Scientist: The target is a pyridoxamine 5'-phosphate oxidase family protein, with this sequence: MCQRAWSKRDIRPCSTGRTAASVKAMETLTHDECVQLLQYQSFVGRVGFIVDGRPLVLPVNYLAEDDGIVFCTESGTKLSALSAGAPVAFEVDASRPLYHSGWSVVVQGTAREIVDPVQLDRLRRGPLKSWAVHPSEHWVRISIDEISGRKLPES

The starting design is a minibinder of 93 residues: QTIVISRDDFDDIVFEARSNVDGMDNDEYQRALARELFRRYGDEFKDPLDLVDDDGSPRVEIEFERDDDGRWVAVVDIRDKDGNIYVPTITIQ

Predicted complex (target, then binder):
């Protein structure tokens, strides 16, 4: 199946006199662009971390706050690996097939369980809902120690 | 077409969109975001358009950019039933 559709009204000229069809090269995102994408463009990401010496990737619904990336997880081996200052990677991406474009953002950070009752109460009232079937849910925050991103610009 | 939305109003829109999505489906989040934007501001477009295909798939995509003044702008790409693409600009202040 063709994943992309051309529209002539979406073609933007390049600065070097190339045709109206854009040449696709990856561009580096600024810090502010990365933060904006995390906050508003998506709500699903992937946490990369180590469990028993092996890499694992956990898809999560997340919330990007000023002081980090927040998500819920269940009790168990994954929470144990994430709760006490583990180094983690966090990644978000999206594509816009209509414009043959896309982006990705990677955060390097440290995961810690949120245990402060005031923070937990605020988060439970927020938009990152925990499902009612998970009364023993745990909330994890990933600090944003480093952030970087790349985009494939519109064609 | 330019629509100006305060940052507080946009955060409300994001809150509502996230609150209406059950799973791990970013496409569903994007659809919820587009629906809430058009619920609140759809009459400000010259010719309001359908937001979804017959199967419920969104005809609307949203991407955030900086304008020349450094303000965040939501670029909302709307495809009508005939495949024509309209790009209104939503400025977030």
């Amino acid at each position: 199946m063709c994943q992309r559709a051309w529209s002539k009204r979406d073609i933007r000229p390049c600065s070097t006199g190339r045709t109206a069809a854009s040449v696709k090269a990856m561009e580096t995102l600024t810090h502010d662009e990365c933060v904006q994408l995390l906050q508003y463009q998506s709500f699903v990401g992937r946490v990369g971390f180590i469990v028993d010496g092996r890499p694992l990737v956990l898809p999560v619904n997340y919330l990007a706050e000023d002081d980090g990336i927040v998500f819920c997880t269940e009790s168990g081996t994954k929470l144990s690996a994430l709760s006490a200052g583990a180094p983690v990677a966090f990644e978000v991406d999206a594509s816009r097939p209509l414009y043959h474009s896309g982006w990705s953002v990677v955060v390097q950070g440290t995961a810690r369980e949120i245990v402060d009752p005031v923070q937990l109460d605020r988060l439970r009232r927020g938009p990152l809902k925990s499902w009612a079937v998970h009364p023993s849910e745990h909330w994890v925050r990933i600090s944003i120690d480093e952030i970087s991103g790349r985009k494939l610009p519109e064609s | 077409q330019t629509i100006v939305i305060s940052r507080d109003d946009f955060d409300d829109i994001v809150f509502e969109a996230r609150s209406n999505v059950d799973g791990m489906d970013n496409d569903e989040y994007q659809r919820a975001l587009a629906r809430e934007l058009f619920r609140r501001y759809g009459d400000e477009f010259k010719d309001p358009l359908d937001l979804v295909d017959d199967d419920g798939s969104p005809r609307v995509e949203i991407e955030f950019e900086r304008d020349d003044d450094g303000r965040w702008v939501a670029v909302v790409d709307i495809r009508d039933k005939d495949g024509n693409i309209y790009v209104p600009t939503i400025t977030i202040q």

How does it sit on the target?

Colleague: The predictions find no reliable placement for it. Every structure and binding effect discussed here is computed rather than measured. Each mutant is made from, and compared with, the best design so far, which we call the template.

Scientist: The first mutant combines D22S and M24L, in a binder loop, with R79L in strand 3. What happens?

Colleague: The old residues have no defined contacts, since the starting pose is uncertain. Together the substitutions are predicted to strengthen binding, and this mutant becomes the template. Leu24 rests against the target's Val44, Pro59, Val60 and Trp131, Ser22 grazes target Phe43, and Leu79 has no lasting contact. Leucine plausibly suits that hydrophobic patch, but no single substitution can take the credit.

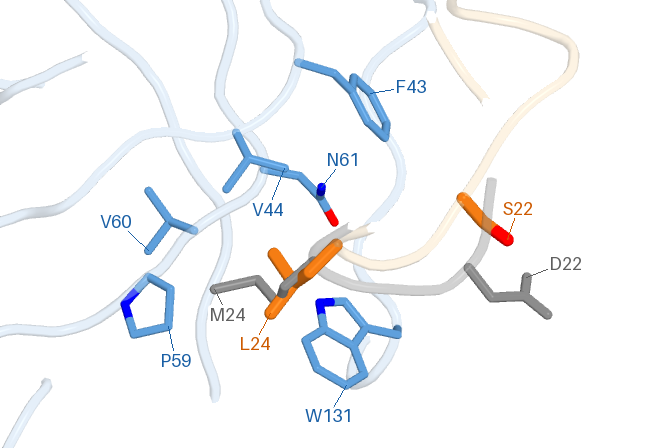
M24L and D22S near target Phe43, Val44, Pro59, Val60 and Trp131, with old side chains gray, new ones orange and target residues blue. Throughout, dashed lines are the polar contacts of just the one model drawn; a bond that most other predictions lack is treated as absent in the text.

Scientist: What about R18E, D80K and Y86W together?

Colleague: Arg18, in helix 1, hydrogen-bonds to the target backbone at Gln39, Ser42 and Tyr62 and lies against its Phe43 and Pro127. In the binder's loops, Asp80 has no stable contact and Tyr86 just brushes target Ile11. Predicted affinity falls sharply, and the pose becomes uncertain. I suspect position 18, because glutamate cannot donate hydrogen bonds to backbone carbonyls, though the other substitutions may contribute.

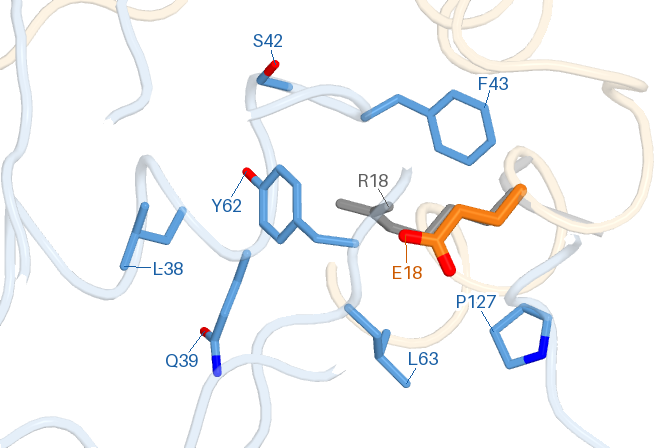
R18E laid onto the template's pose, near target Gln39, Ser42, Phe43, Tyr62 and Pro127.

Scientist: And D80E alone, at that loop position with no regular target partner?

Colleague: Predicted binding is essentially unchanged, so the template stays. Glu80 keeps the charge and also finds no partner. The pose shifts, and gains such as a salt bridge from binder Asp77 to target Arg96 may offset losses such as binder Ile62's packing against target Tyr40 and Gln41.

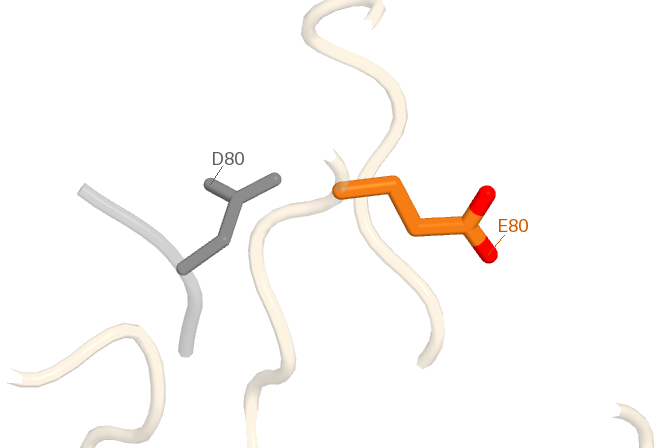
D80E with the old binder laid onto the new pose, and no target residue near enough to draw.

Scientist: What does I62Q do in strand 2?

Colleague: Ile62 nestles against target Leu37, Tyr40 and Gln41, and its backbone hydrogen-bonds to that glutamine. With the substitution, computed binding goes down, and no dependable pose remains. A polar amide is probably a poor replacement for a branched hydrocarbon against leucine and an aromatic ring.

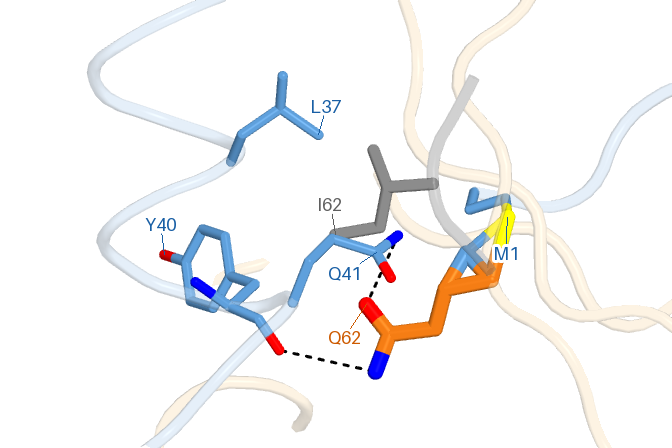
I62Q beside target Leu37, Tyr40 and Gln41.

Scientist: How does I85H fare?

Colleague: Ile85 sits in a loop and only skims target Arg12 and Cys14. Histidine is predicted to weaken binding, leaving the placement unresolved. Such light contacts do not really explain the loss.

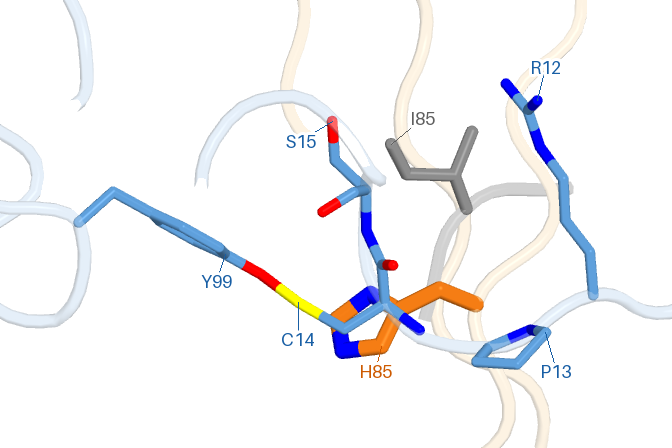
I85H laid onto the template's pose, near target Arg12, Pro13, Cys14 and Tyr99.

Scientist: Suppose L33F, K46M and T89Q come together?

Colleague: Leu33, in helix 2, lightly touches target Tyr40, while loop residues Lys46 and Thr89 have no persistent target contact. Predicted binding is reduced. None of the new side chains engages the target steadily, and the pose moves, costing binder Tyr29 and Ile62 their packing against target Tyr40. That may outweigh the contacts gained elsewhere, but the responsible substitution cannot be singled out.

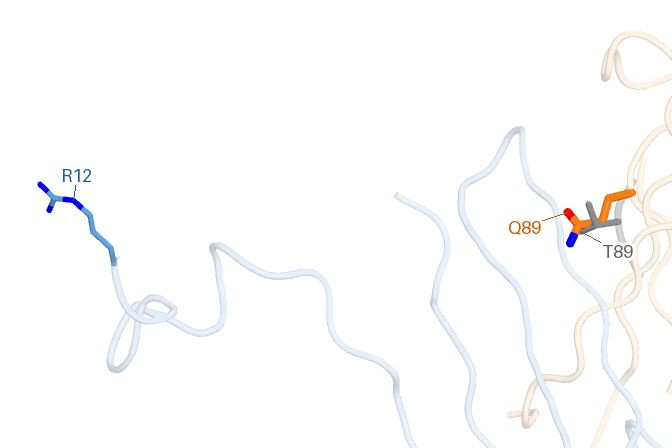
T89Q with target Arg12.

Scientist: What about the combination of D47L, F64R and D77T?

Colleague: Phe64, in strand 2, lies against target Glu33, Gln36 and Leu37, with a backbone hydrogen bond to target Lys151. The binder's Asp47, in a loop, and Asp77, in strand 3, make no sustained contact. Predicted affinity falls, and the binder has no settled position. Losing an aromatic ring against the target helix is a plausible cause, although the other changes could matter too.

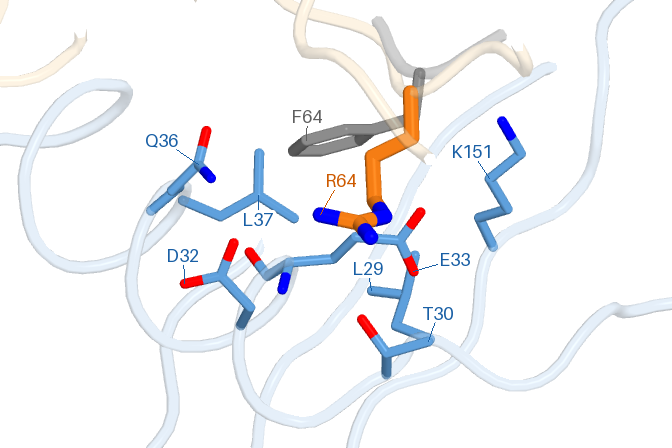
F64R laid onto the template's pose, near target Glu33, Gln36, Leu37 and Lys151.

Scientist: Then what does D77A do by itself, given that Asp77 has no steady partner?

Colleague: It is predicted to diminish binding. Ala77 does pack against target Tyr99, but the pose shifts. Despite some new packing elsewhere, binder Ile62 no longer rests on target Tyr40 and Gln41, and binder Ser19 loses a backbone hydrogen bond to target Lys129. The same losses accompany the neutral D80E, so the contacts leave this result unexplained.

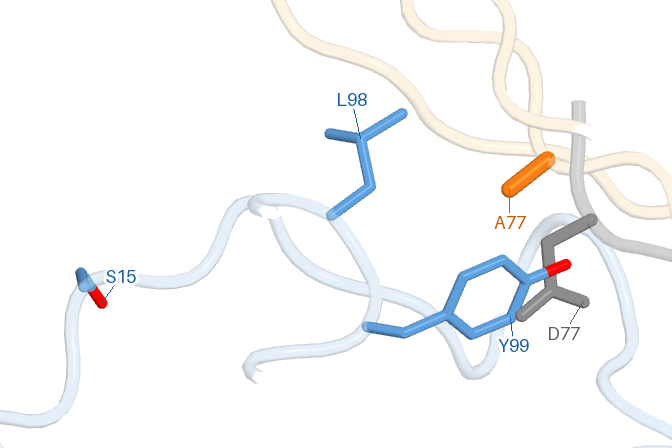
D77A near target Ser15, Leu98 and Tyr99.

Scientist: How about R18K? The arginine bonds to the target backbone and leans on the target's Phe43 and Pro127.

Colleague: Computed binding goes up, and this mutant becomes the template. Lys18 retains that packing and the hydrogen bond to target Gln39, though not those to Ser42 and Tyr62. The pose adjusts, and binder Leu24 leaves target Val44. Lysine keeps a long, positively charged donor at the site and may fit it more easily, but the contacts alone do not account for the gain.

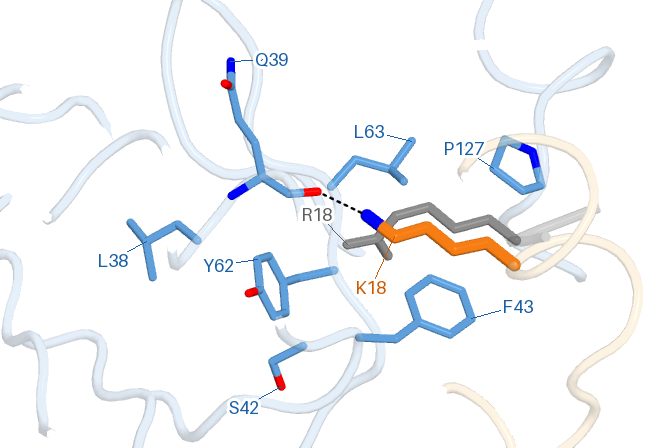
R18K among target Gln39, Ser42, Phe43, Tyr62 and Pro127.

Scientist: What happens with N26G in helix 2?

Colleague: Asn26 touches and hydrogen-bonds to target Ser42, and also bonds to the backbone of target Phe43. Predicted binding is about the same, and the substitution is not kept. Gly26 merely grazes target Val44. Perhaps the asparagine's hydrogen bonds are worth little more than those it could make with water.

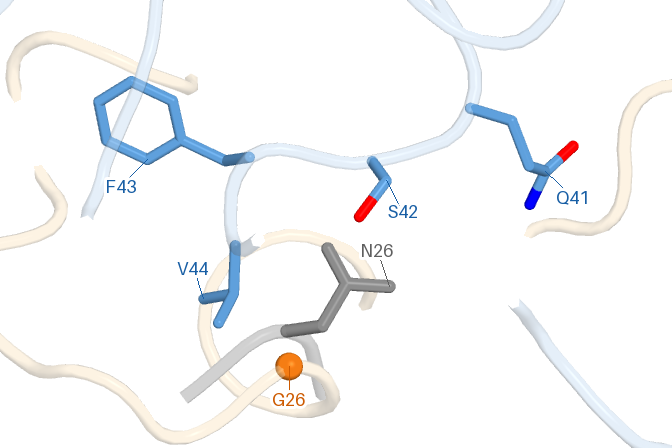
N26G beside target Ser42, Phe43 and Val44.

Scientist: And F15G in helix 1?

Colleague: Phe15 covers target Gly126 and Pro127. Computed binding hardly moves, so the template keeps phenylalanine. Gly15 has only a glancing contact with that proline, which suggests that the ring's packing on this target loop is dispensable.

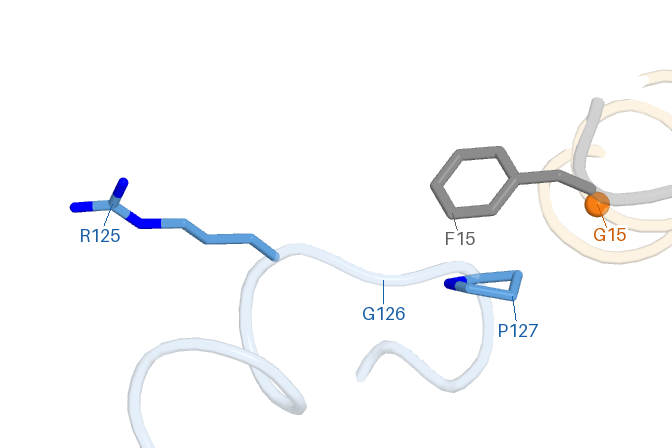
F15G next to target Arg125, Gly126 and Pro127.

Scientist: What does E61Y bring to strand 2?

Colleague: Glu61 lies along target Arg96 and forms a salt bridge with it. Predicted affinity stays roughly level, and the template stands. Tyr61 spreads over target Ala94, Ser95, Arg96 and Trp103, while binder Asp77 picks up a salt bridge to that arginine. These new contacts may compensate for the lost charge pair.

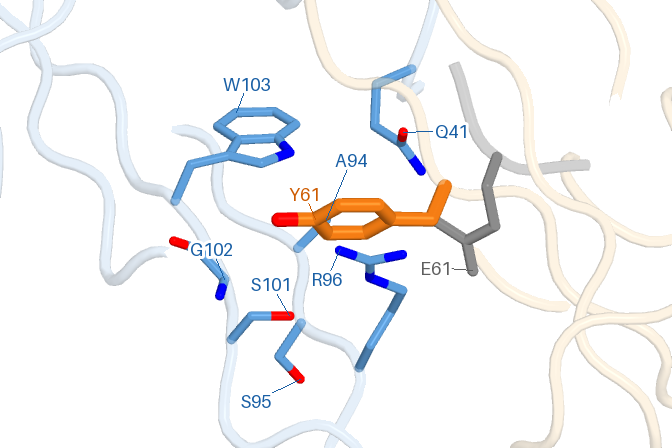
E61Y near target Ala94, Ser95, Arg96 and Trp103.

Scientist: What is the effect of K18N?

Colleague: Lys18 reaches the backbone of target Gln39 while resting on the target's Phe43 and Pro127. Asparagine is predicted to weaken binding greatly, and no trustworthy pose emerges. It can donate hydrogen bonds, but it is short and neutral. Taken with arginine, lysine and the glutamate-containing mutant, this suggests the site needs length, positive charge or both.

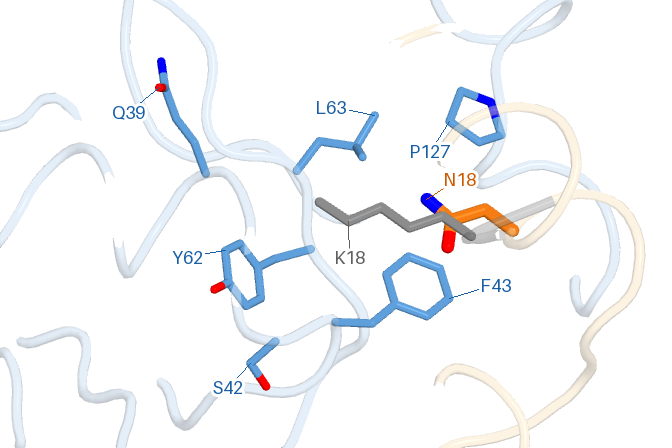
K18N with target Gln39, Phe43 and Pro127.

Scientist: How does Q30M compare with the template?

Colleague: Gln30, in helix 2, hydrogen-bonds to the backbone of target Gln41. Predicted binding is practically unchanged, and methionine is not carried forward. Met30 packs against that same target residue, and binder Asn26 takes over the bonding to its backbone, although binder Tyr29 loses contact with it. The exchanges appear to balance.

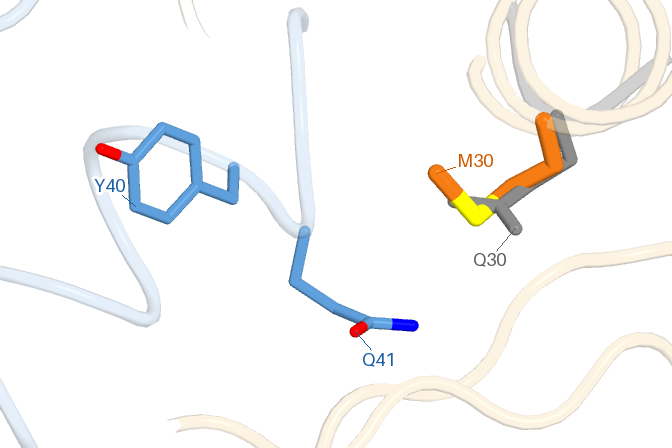
Q30M beside target Tyr40 and Gln41.

Scientist: What about V14W in helix 1?

Colleague: Val14 sits against target Tyr40. Computed binding goes down steeply, and the binder can no longer be placed with confidence. The likely reason is crowding, since a space that suits valine may have no room for tryptophan's double ring.

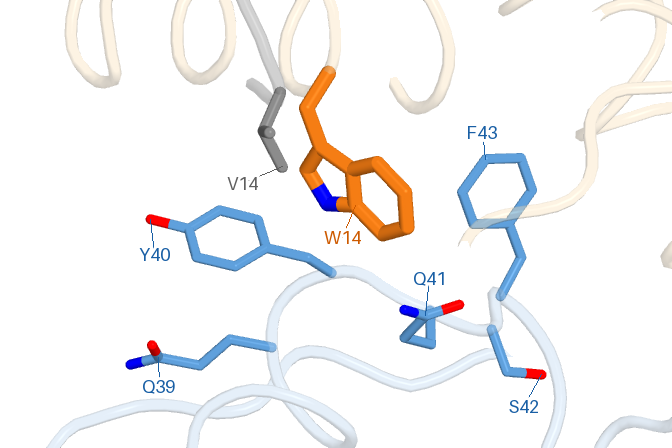
V14W near target Gln39, Tyr40 and Phe43.

Scientist: And E63L in strand 2?

Colleague: Glu63 lies close to target Glu154, which carries the same charge. The substitution is predicted to boost binding substantially, and this mutant becomes the template. Leu63 packs against target Arg96, Tyr99 and Glu154, and binder Glu61 now touches that tyrosine too. Leucine probably both removes a repulsion and offers a nonpolar surface to the ring and to the hydrocarbon stems of the charged residues.

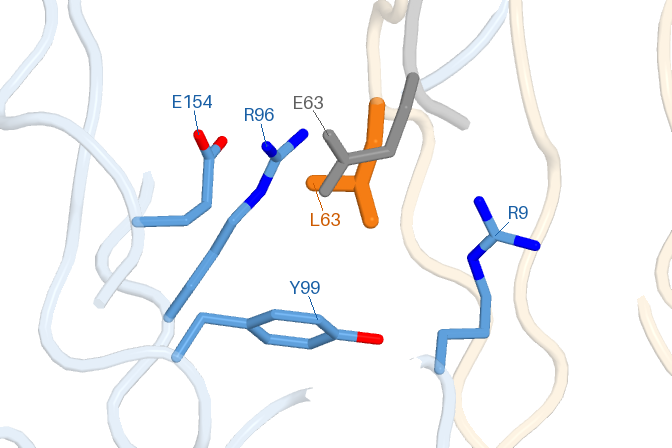
E63L among target Arg96, Tyr99 and Glu154.

Scientist: What does W72F do?

Colleague: Trp72, in strand 3, has no consistent contact with the target. Predicted affinity is much the same, so tryptophan stays. Phe72 only just reaches target Glu33, and neither ring seems to add much to the interface.

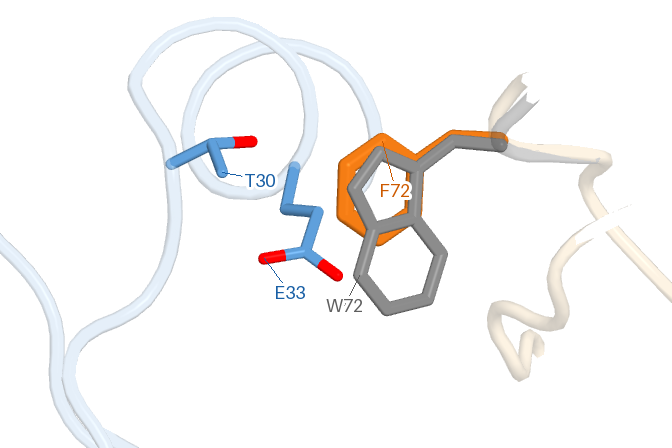
W72F near target Thr30 and Glu33.

Scientist: How about D77K, in the same strand?

Colleague: In the current template, Asp77 hydrogen-bonds to target Tyr99. Predicted binding is greatly reduced. Lys77 finds no stable partner, and binder Ile92 loses its packing against target Tyr40. The lost bond and reversed charge may both matter. Alanine and the threonine-containing mutant also lower computed binding in a template lacking that bond, so aspartate may help through its charge or by supporting the binder's shape.

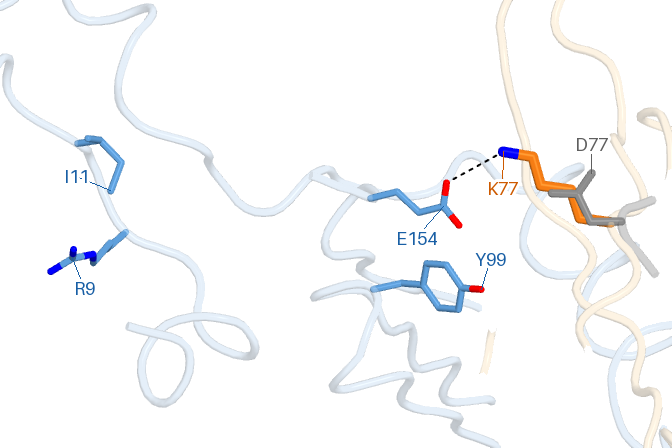
D77K with target Arg9, Ile11, Tyr99 and Glu154.

Scientist: Which design is best overall?

Colleague: The one carrying D22S, M24L, R79L, R18K and E63L. Its predicted binding is far stronger than that of the starting design, and its interface is modelled with confidence. Its sequence is: QTIVISRDDFDDIVFEAKSNVSGLDNDEYQRALARELFRRYGDEFKDPLDLVDDDGSPRVEILFERDDDGRWVAVVDILDKDGNIYVPTITIQ

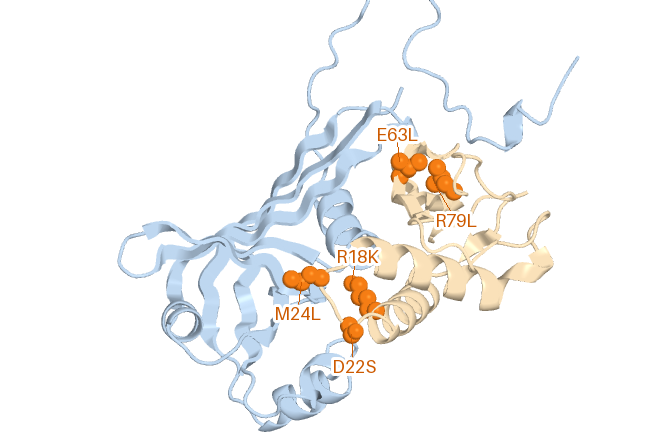
The whole final complex, with the target pale blue, the binder pale orange and side chains that differ from the start as orange spheres.

Scientist: So what does this target want from a binder?

Colleague: The predictions favor a binder that surrounds the target's stretch from Gln39 to Phe43. Binder Phe10, Val14, Tyr29, Ile62 and Ile92 gather around target Tyr40, and binder Asp11 hydrogen-bonds to it, while the backbones of binder Val60 and Ile62 bond to target Gln41. Here the preference is for a compact side chain at binder position 14 and a hydrophobic one at 62. Position 18 does best with a long, positive hydrogen-bond donor, lysine ahead of arginine.

At the target's Arg96, Tyr99 and Glu154, the predictions favor leucine at binder position 63 and aspartate at 77. Further packing comes from binder Leu79 on target Leu98 and Tyr99, binder Leu24 on target Pro59, Val60 and Asn61, and binder Phe64 on target Glu33, Gln36 and Leu37, though none of these three is changed in isolation. Binder positions 15, 26, 30, 61, 72 and 80 each tolerate a substitution without any predicted gain.

The changes to avoid, by these predictions, are bulk at binder position 14, a short or acidic residue at 18, a polar amide at 62, histidine at 85, a negative charge at 63 facing target Glu154, and loss of the binder's aspartate at 77, especially to lysine.